A protein surface that mixes charged side chains with greasy ones poses a double problem: a binder has to cover the hydrophobic groups without stranding the polar groups beside them away from water. The site here, on a 4Fe-4S dicluster domain-containing protein from Thermoprotei, was of this kind, with lysines and aspartates among leucine, methionine and aromatic residues. The binder was a nanobody. All structures and binding effects described here were computed, not measured in a laboratory.

Target sequence: MGTAVKSASIEVSAESKVLVHDNSKCTACTTCMIACSMKHFGVADYEKSFIKIIFNPVVKAFEAAYCHHCDEPYCLNICPVDAIYKDKLSDGTVIVRISTLKCIGCGSCRLACPMSIPHEDPVMRVAVKCDLCDGDPECVKACPTQALRFVPRSEALNFLKKVYGW

Starting nanobody: QVQLVESGGGMVQPGGSLRLSCAASGFTSGNIGMSWVRRAPGKGPEWVSTINYIGDWISYADSVKGRFTISRDNAKNTLYLQMNSLKPEDTALYYCARDSSEYYRYEFAHWGQGTQVTVSS

Predicted starting complex, target first:
């Protein structure tokens, strides 16, 4: 009997970690972007970084754009070759990954993502995006002010309440 | 520093079976998707199958669906490919690969020596 790929809901536990960014601590030093590009591409290149530091002129602060590894990922749902899947790291953290071996480079995932996070590399012809550095995010380790943190979801909610006045 | 070592290949008659293994060493194996890829004589690489870390997402190439079964044992850091009903066109050098986003590393271009599967009468 042939085995077909079956989508399954990965249950998210309180131990599942997420990236959070406190814009009040961000100095826009961009060290996180350099750390990301060095980890994934072996070069110090802001344009190759999966995390972007963006100035928001409305709030006059630097914010971070990064993959949220969504519970219901639009990128996964749109992929015509089913190259995008959910997985779980050893600490129980839920992650959304792109199989570069299956990817055809069509760009649909970037267009479907509200933050346009998946990056299309014209030379490699595949979509790539943040993979949380397999549970040890270089961007967090590189942030000198701790503006970026990688914390359990339960702590992320408390953090968001504190930072954004919930 | 990750080393992937394939084993379990050999010569087999058409209709036969083989079970390939891939052992990961050199560090904790990381919670990453793993794939089998094969190279037939004179051809480029052909993706065969992928399994995610927790084992609930599996994909196969159309040419092997129903005959091959991918599995993994995370406690042993080992990936498997059970190949049944083998055909002459399955003859190839089989490699395992990490589904990693470190695309630039020259170690990634060295998928190891692979394990040879030869199906002939």
């Amino acid at each position: 009997m042939g085995t077909a790929v079956k989508s399954a809901s990965i249950e998210v536990s309180a131990e599942s970690k997420v990236l959070v960014h406190d814009n009040s601590k961000c100095t826009a030093c961009t060290t996180c972007m350099i750390a990301c590009s060095m980890k994934h591409f072996g070069v110090a290149d802001y344009e190759k970084s999966f995390i972007k530091i963006i100035f928001n002129p409305v709030v006059k602060a630097f914010e971070a754009a990064y993959c949220h590894h969504c519970d219901e990922p639009y990128c996964l749902n749109i992929c015509p070759v089913d190259a995008i899947y959910k997985d779980k790291l050893s600490d129980g953290t839920v992650i959304v990954r792109i199989s570069t071996l299956k990817c055809i480079g069509c760009g649909s995932c970037r267009l479907a993502c509200p933050m346009s996070i998946p990056h299309e590399d014209p030379v490699m012809r595949v979509a790539v995006k943040c993979d949380l550095c397999d549970g040890d995010p270089e961007c967090v380790k590189a942030c000198p002010t701790q503006a970026l943190r990688f914390v359990p979801r339960s702590e992320a909610l408390n953090f968001l309440k504190k930072v954004y006045g919930w | 520093q990750v080393q992937l070592v394939e084993s379990g290949g050999g010569m087999v008659q058409p209709g036969g079976s083989l079970r390939l293994s891939c052992a990961a060493s050199g560090f904790t194996s990381g919670n990453i998707g793993m794939s089998w890829v094969r190279r037939a004589p004179g051809k480029g690489p052909e993706w065969v199958s992928t399994i995610n870390y927790i084992g609930d997402w599996i994909s196969y190439a159309d040419s092997v669906k129903g005959r091959f079964t991918i599995s993994r044992d995370n406690a042993k850091n080992t990936l498997y490919l059970q190949m049944n009903s083998l055909k002459p066109e399955d003859t190839a050098l089989y490699y395992c690969a990490r589904d990693s986003s470190e695309y630039y590393r020259y170690e990634f271009a060295h998928w190891g020596q692979g394990t040879q599967v030869t199906v002939s009468s």

Residues are numbered sequentially along each chain, without an antibody numbering scheme. Each variant was made from the parent, meaning the best design up to that point.

D56→L, in CDR2, sharply decreased predicted affinity. The aspartate had rested against target A8, whereas the leucine variant could not be placed reliably on the target. That modest contact did not explain so large a loss, and D56 stayed.

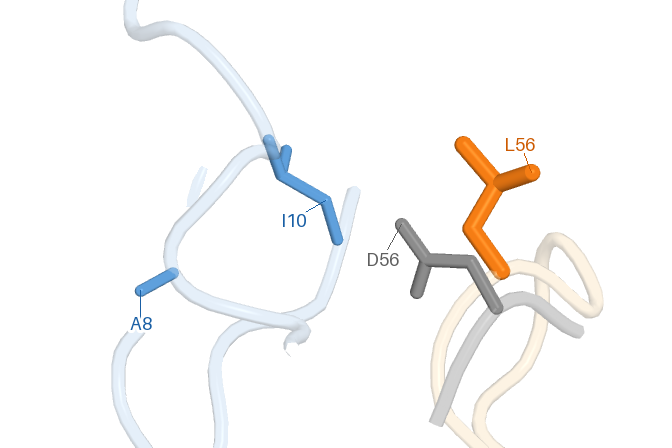
D56→L near target A8 and I10, with the old side chain in gray, the new one in orange and target residues in blue. These views use one predicted model apiece and draw its polar contacts as dashes; a bond that most other predictions lack is treated as absent in the text.

D99→E, in CDR3, ranked better and became the parent. Aspartate had simply lain against target S99. Glutamate hydrogen-bonded to that serine and to the backbone of target T100, and also touched L101. One extra methylene probably brought the same charge within reach of these partners. Nearby contacts shifted too, with nanobody F108 replacing Y103 against target M124.

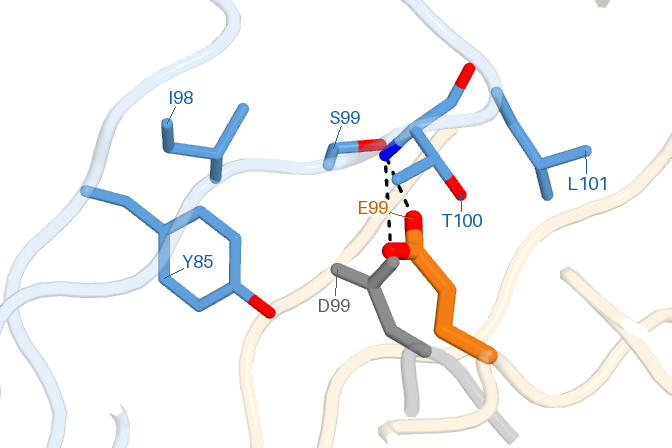
D99→E with target Y85, S99, T100 and L101.

Predicted affinity increased with E107→P, also in CDR3, and the mutation was carried forward. The glutamate had no lasting partner, while proline settled against target M124, and nanobody Y103 regained its own contact with that methionine. A small nonpolar ring suits such a neighbor, and proline may also have steadied the loop.

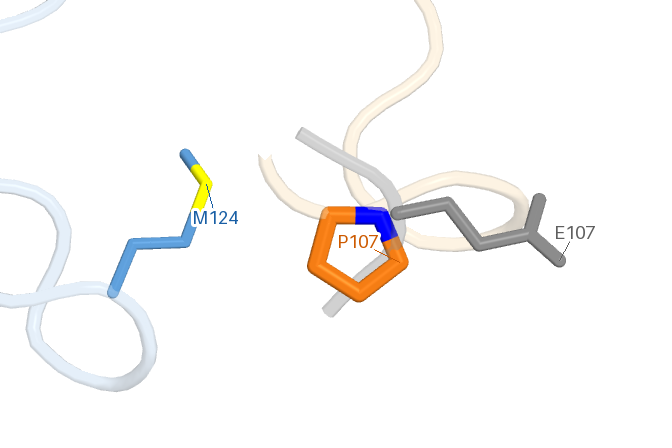
E107→P beside target M124.

E99→Y ranked far worse. The parent's glutamate hydrogen-bonded to target S99, but with tyrosine no dependable binding arrangement emerged. A bulky ring was probably a poor fit where a slender, flexible acid had reached.

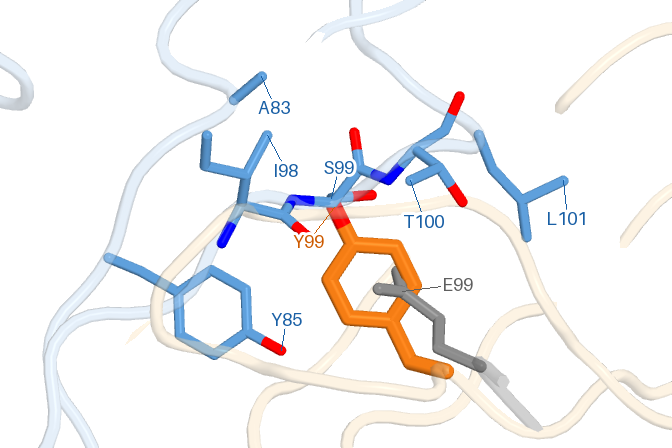
E99→Y, laid onto the parent's pose, among target Y85, S99, T100 and L101.

In CDR2, T50→R caused a large decrease in predicted affinity. Threonine had only grazed target S99 and K102, and the arginine variant's placement was uncertain. A long cationic side chain may have been both crowded and repelled so near a lysine.

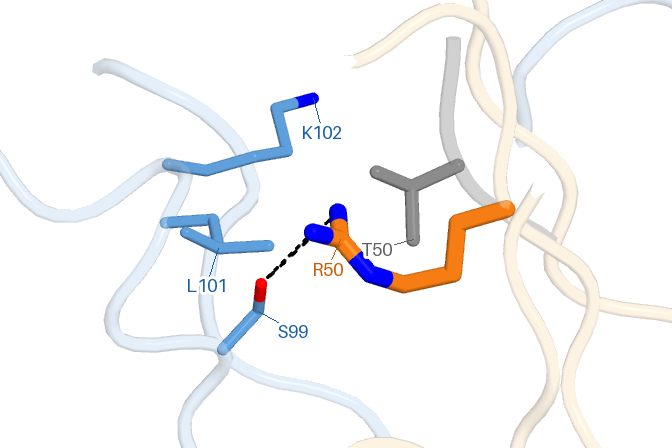
T50→R with target S99, L101 and K102.

N31→R, in CDR1, left the ranking about unchanged, so the parent stood. Both residues lay against target S90 and made a backbone hydrogen bond to target R97. Arginine added a contact with target L89 and a backbone hydrogen bond to D134, showing that extra contacts need not improve a design.

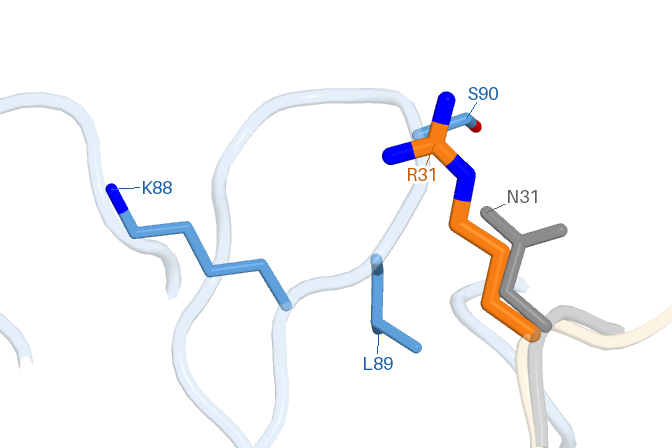
N31→R alongside target K88, L89 and S90.

S29→G made no appreciable difference to predicted affinity and was not kept. Neither residue at this CDR1 position engaged the target consistently. A main-chain hydrogen bond appeared elsewhere, between nanobody I58 and target V5, without evident benefit.

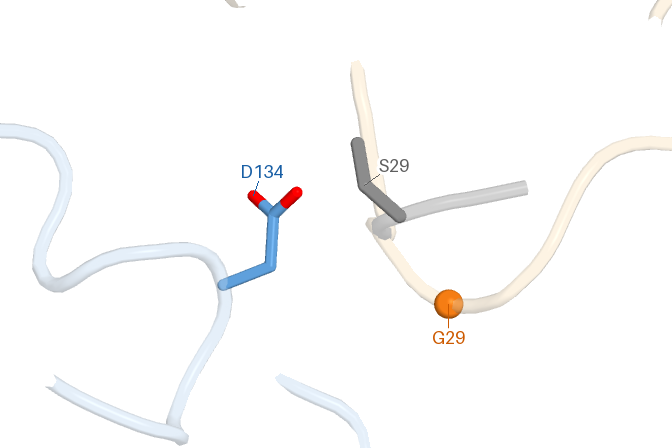
S29→G near target D134.

The W57→M variant ranked worse. The CDR2 tryptophan had spanned target A4, Y85 and K102, while methionine reached only Y85, and nanobody S59 also stopped packing against K102. The broad indole apparently offered coverage that a thin chain could not, despite new contacts elsewhere.

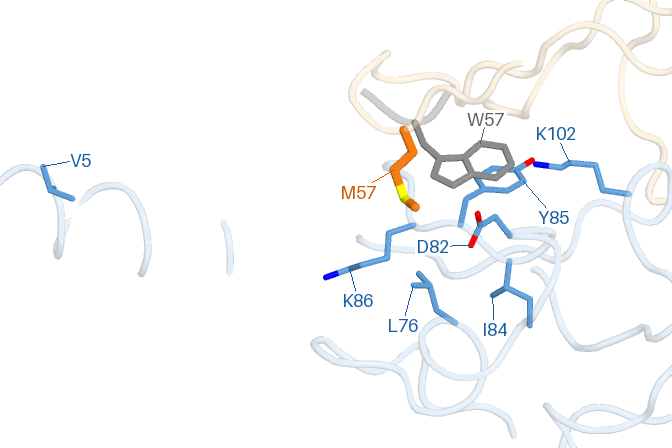
W57→M with surrounding target residues, including V5, Y85 and K102.

With I32→E in CDR1, predicted affinity held roughly level, and the parent was retained. Isoleucine had leaned on target R97, whereas glutamate sat near the like charge of target D134. A new hydrogen bond from nanobody S29 to D134 may have offset any cost.

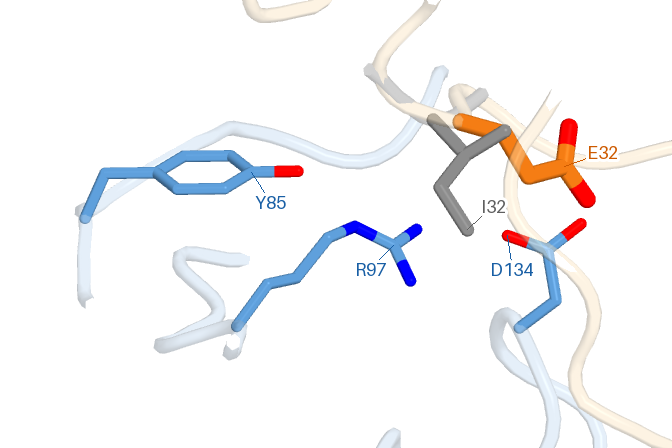
I32→E among target Y85, R97 and D134.

A109→Y, in CDR3, ranked far worse. Tyrosine made fuller contact with target L101 than alanine had, but framework W111 lost its contact with that leucine, and nanobody F108 lost its backbone hydrogen bond to target T100. The ring seemed to gain its place at its neighbors' expense.

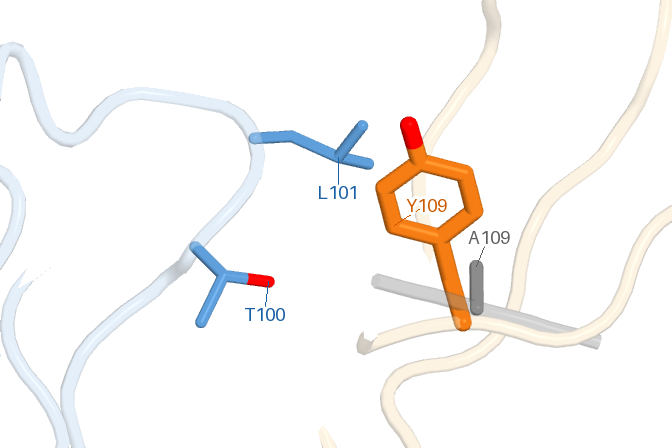
A109→Y beside target T100 and L101.

Predicted affinity fell steeply with P107→Y. Tyrosine kept proline's contact with target M124 and added V123. Next door, however, nanobody F108 came away from target T100 and M124 and lost its backbone hydrogen bond. This suggested that seating the loop mattered more than covering extra surface.

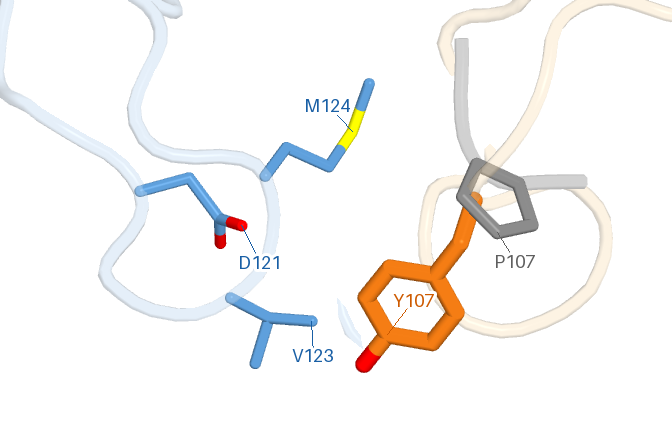
P107→Y with target D121, V123 and M124.

E102→Y, in CDR3, ranked worse. Glutamate had only brushed target K39 and H40 in the parent, while tyrosine lay against K39 and hydrogen-bonded to it. These contacts did not explain the decline. Lost charge attraction might, since E102 had formed a salt bridge with K39 in the starting design.

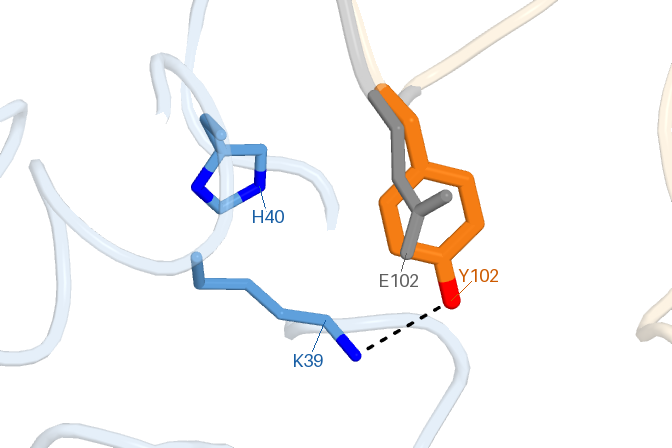
E102→Y near target K39 and H40.

Y53→D, in CDR2, greatly decreased predicted affinity. The backbone hydrogen bond to target D87 survived, but the new carboxylate sat close to that acid, and nanobody N52 and I54 both lost contacts with it. Charge repulsion probably loosened this stretch of the loop.

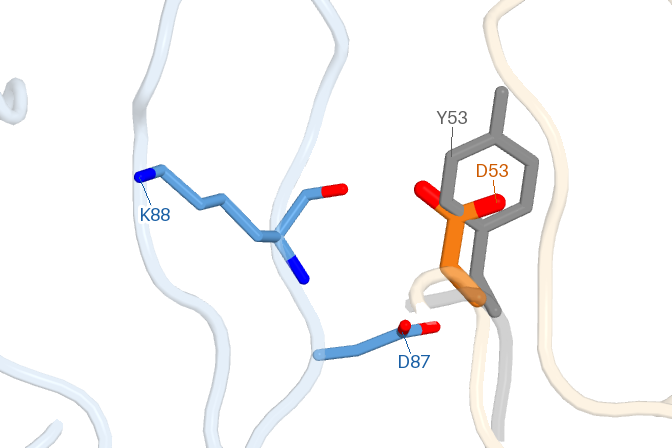
Y53→D beside target D87 and K88.

The A109→G variant ranked worse than the parent. Alanine's light touch on target L101 vanished, and nanobody F108 lost both its backbone hydrogen bond to target T100 and its contact with M124. Since glycine and tyrosine disrupted the same bond, alanine may have limited flexibility without causing crowding.

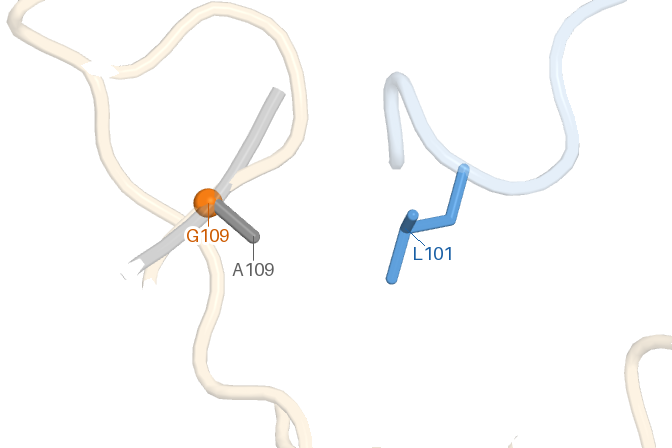
A109→G next to target L101.

A large drop in predicted affinity followed N52→M in CDR2. Asparagine had nestled against target Y85 and D87 and hydrogen-bonded to the backbone of K86. With methionine the nanobody shifted: the new side chain met target Y85, S99 and K102, and nanobody N31 and W47 lost earlier contacts. The amide's hydrogen bond had probably helped hold the loop in register.

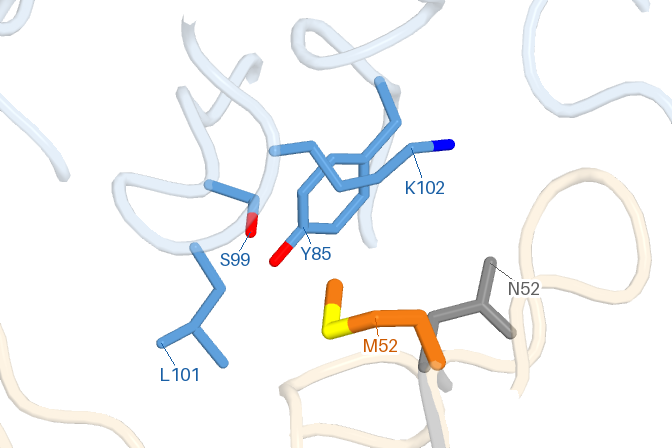
N52→M, with the parent laid onto the new pose, near target Y85, S99, L101 and K102.

S101→Y, in CDR3, decreased predicted affinity. Serine had skimmed target H40 and D131, and tyrosine pressed against D131. The contacts gave no clear cause, though shielding a carboxylate from water with a ring can be costly.

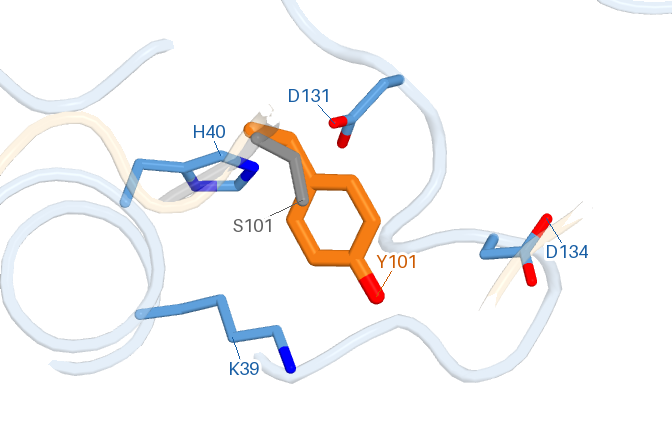
S101→Y among target K39, H40, D131 and D134.

I32→P ranked better and was kept. Isoleucine had rested on target R97, while proline made only glancing contact with Y85 and R97. Meanwhile, nanobody N31 switched from packing against target S90 to hydrogen-bonding with it. Because glutamate had also been tolerated here, the gain probably came from the shape of CDR1 more than from side-chain contact.

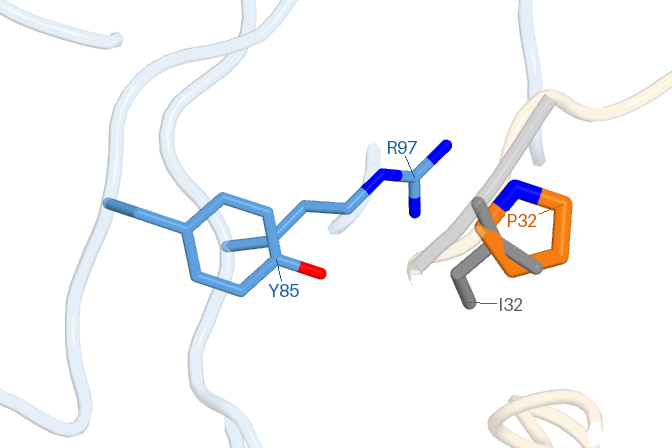
I32→P beside target Y85 and R97.

The best design overall combined I32→P, D99→E and E107→P. It ranked far better than the start, and its interface was predicted with confidence.

Final nanobody: QVQLVESGGGMVQPGGSLRLSCAASGFTSGNPGMSWVRRAPGKGPEWVSTINYIGDWISYADSVKGRFTISRDNAKNTLYLQMNSLKPEDTALYYCARESSEYYRYPFAHWGQGTQVTVSS

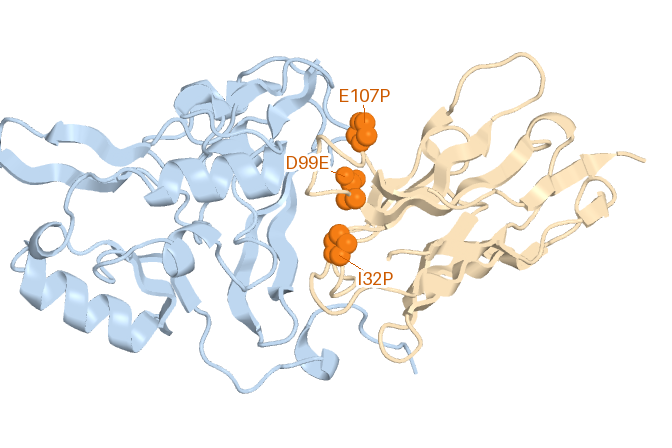
The final complex, with the target in pale blue, the nanobody in pale orange and the side chains that differ from the start as orange spheres.

Against this target, the predictions favored a CDR3 with glutamate at 99, long enough to hydrogen-bond to target S99 and T100, and an acid at 102 to pair with target K39. The nanobody's Y103 and Y104 covered target H40 and F41, while its F108 and W111 met target L101, although these four aromatics were never varied. Compact residues did best around them: serine at 101, proline at 107 against target M124, and alanine at 109.

In CDR2, the predictions favored a small amide at 52 for the backbone of target K86, a broad aromatic at 57 across target Y85 and K102, and keeping T50, Y53 and D56. CDR1 was more forgiving, with proline preferred at 32. The changes to avoid were an acid beside target D87, arginine near target K102, tyrosine in place of the smaller CDR3 residues, and anything that cost nanobody F108 its backbone hydrogen bond to target T100.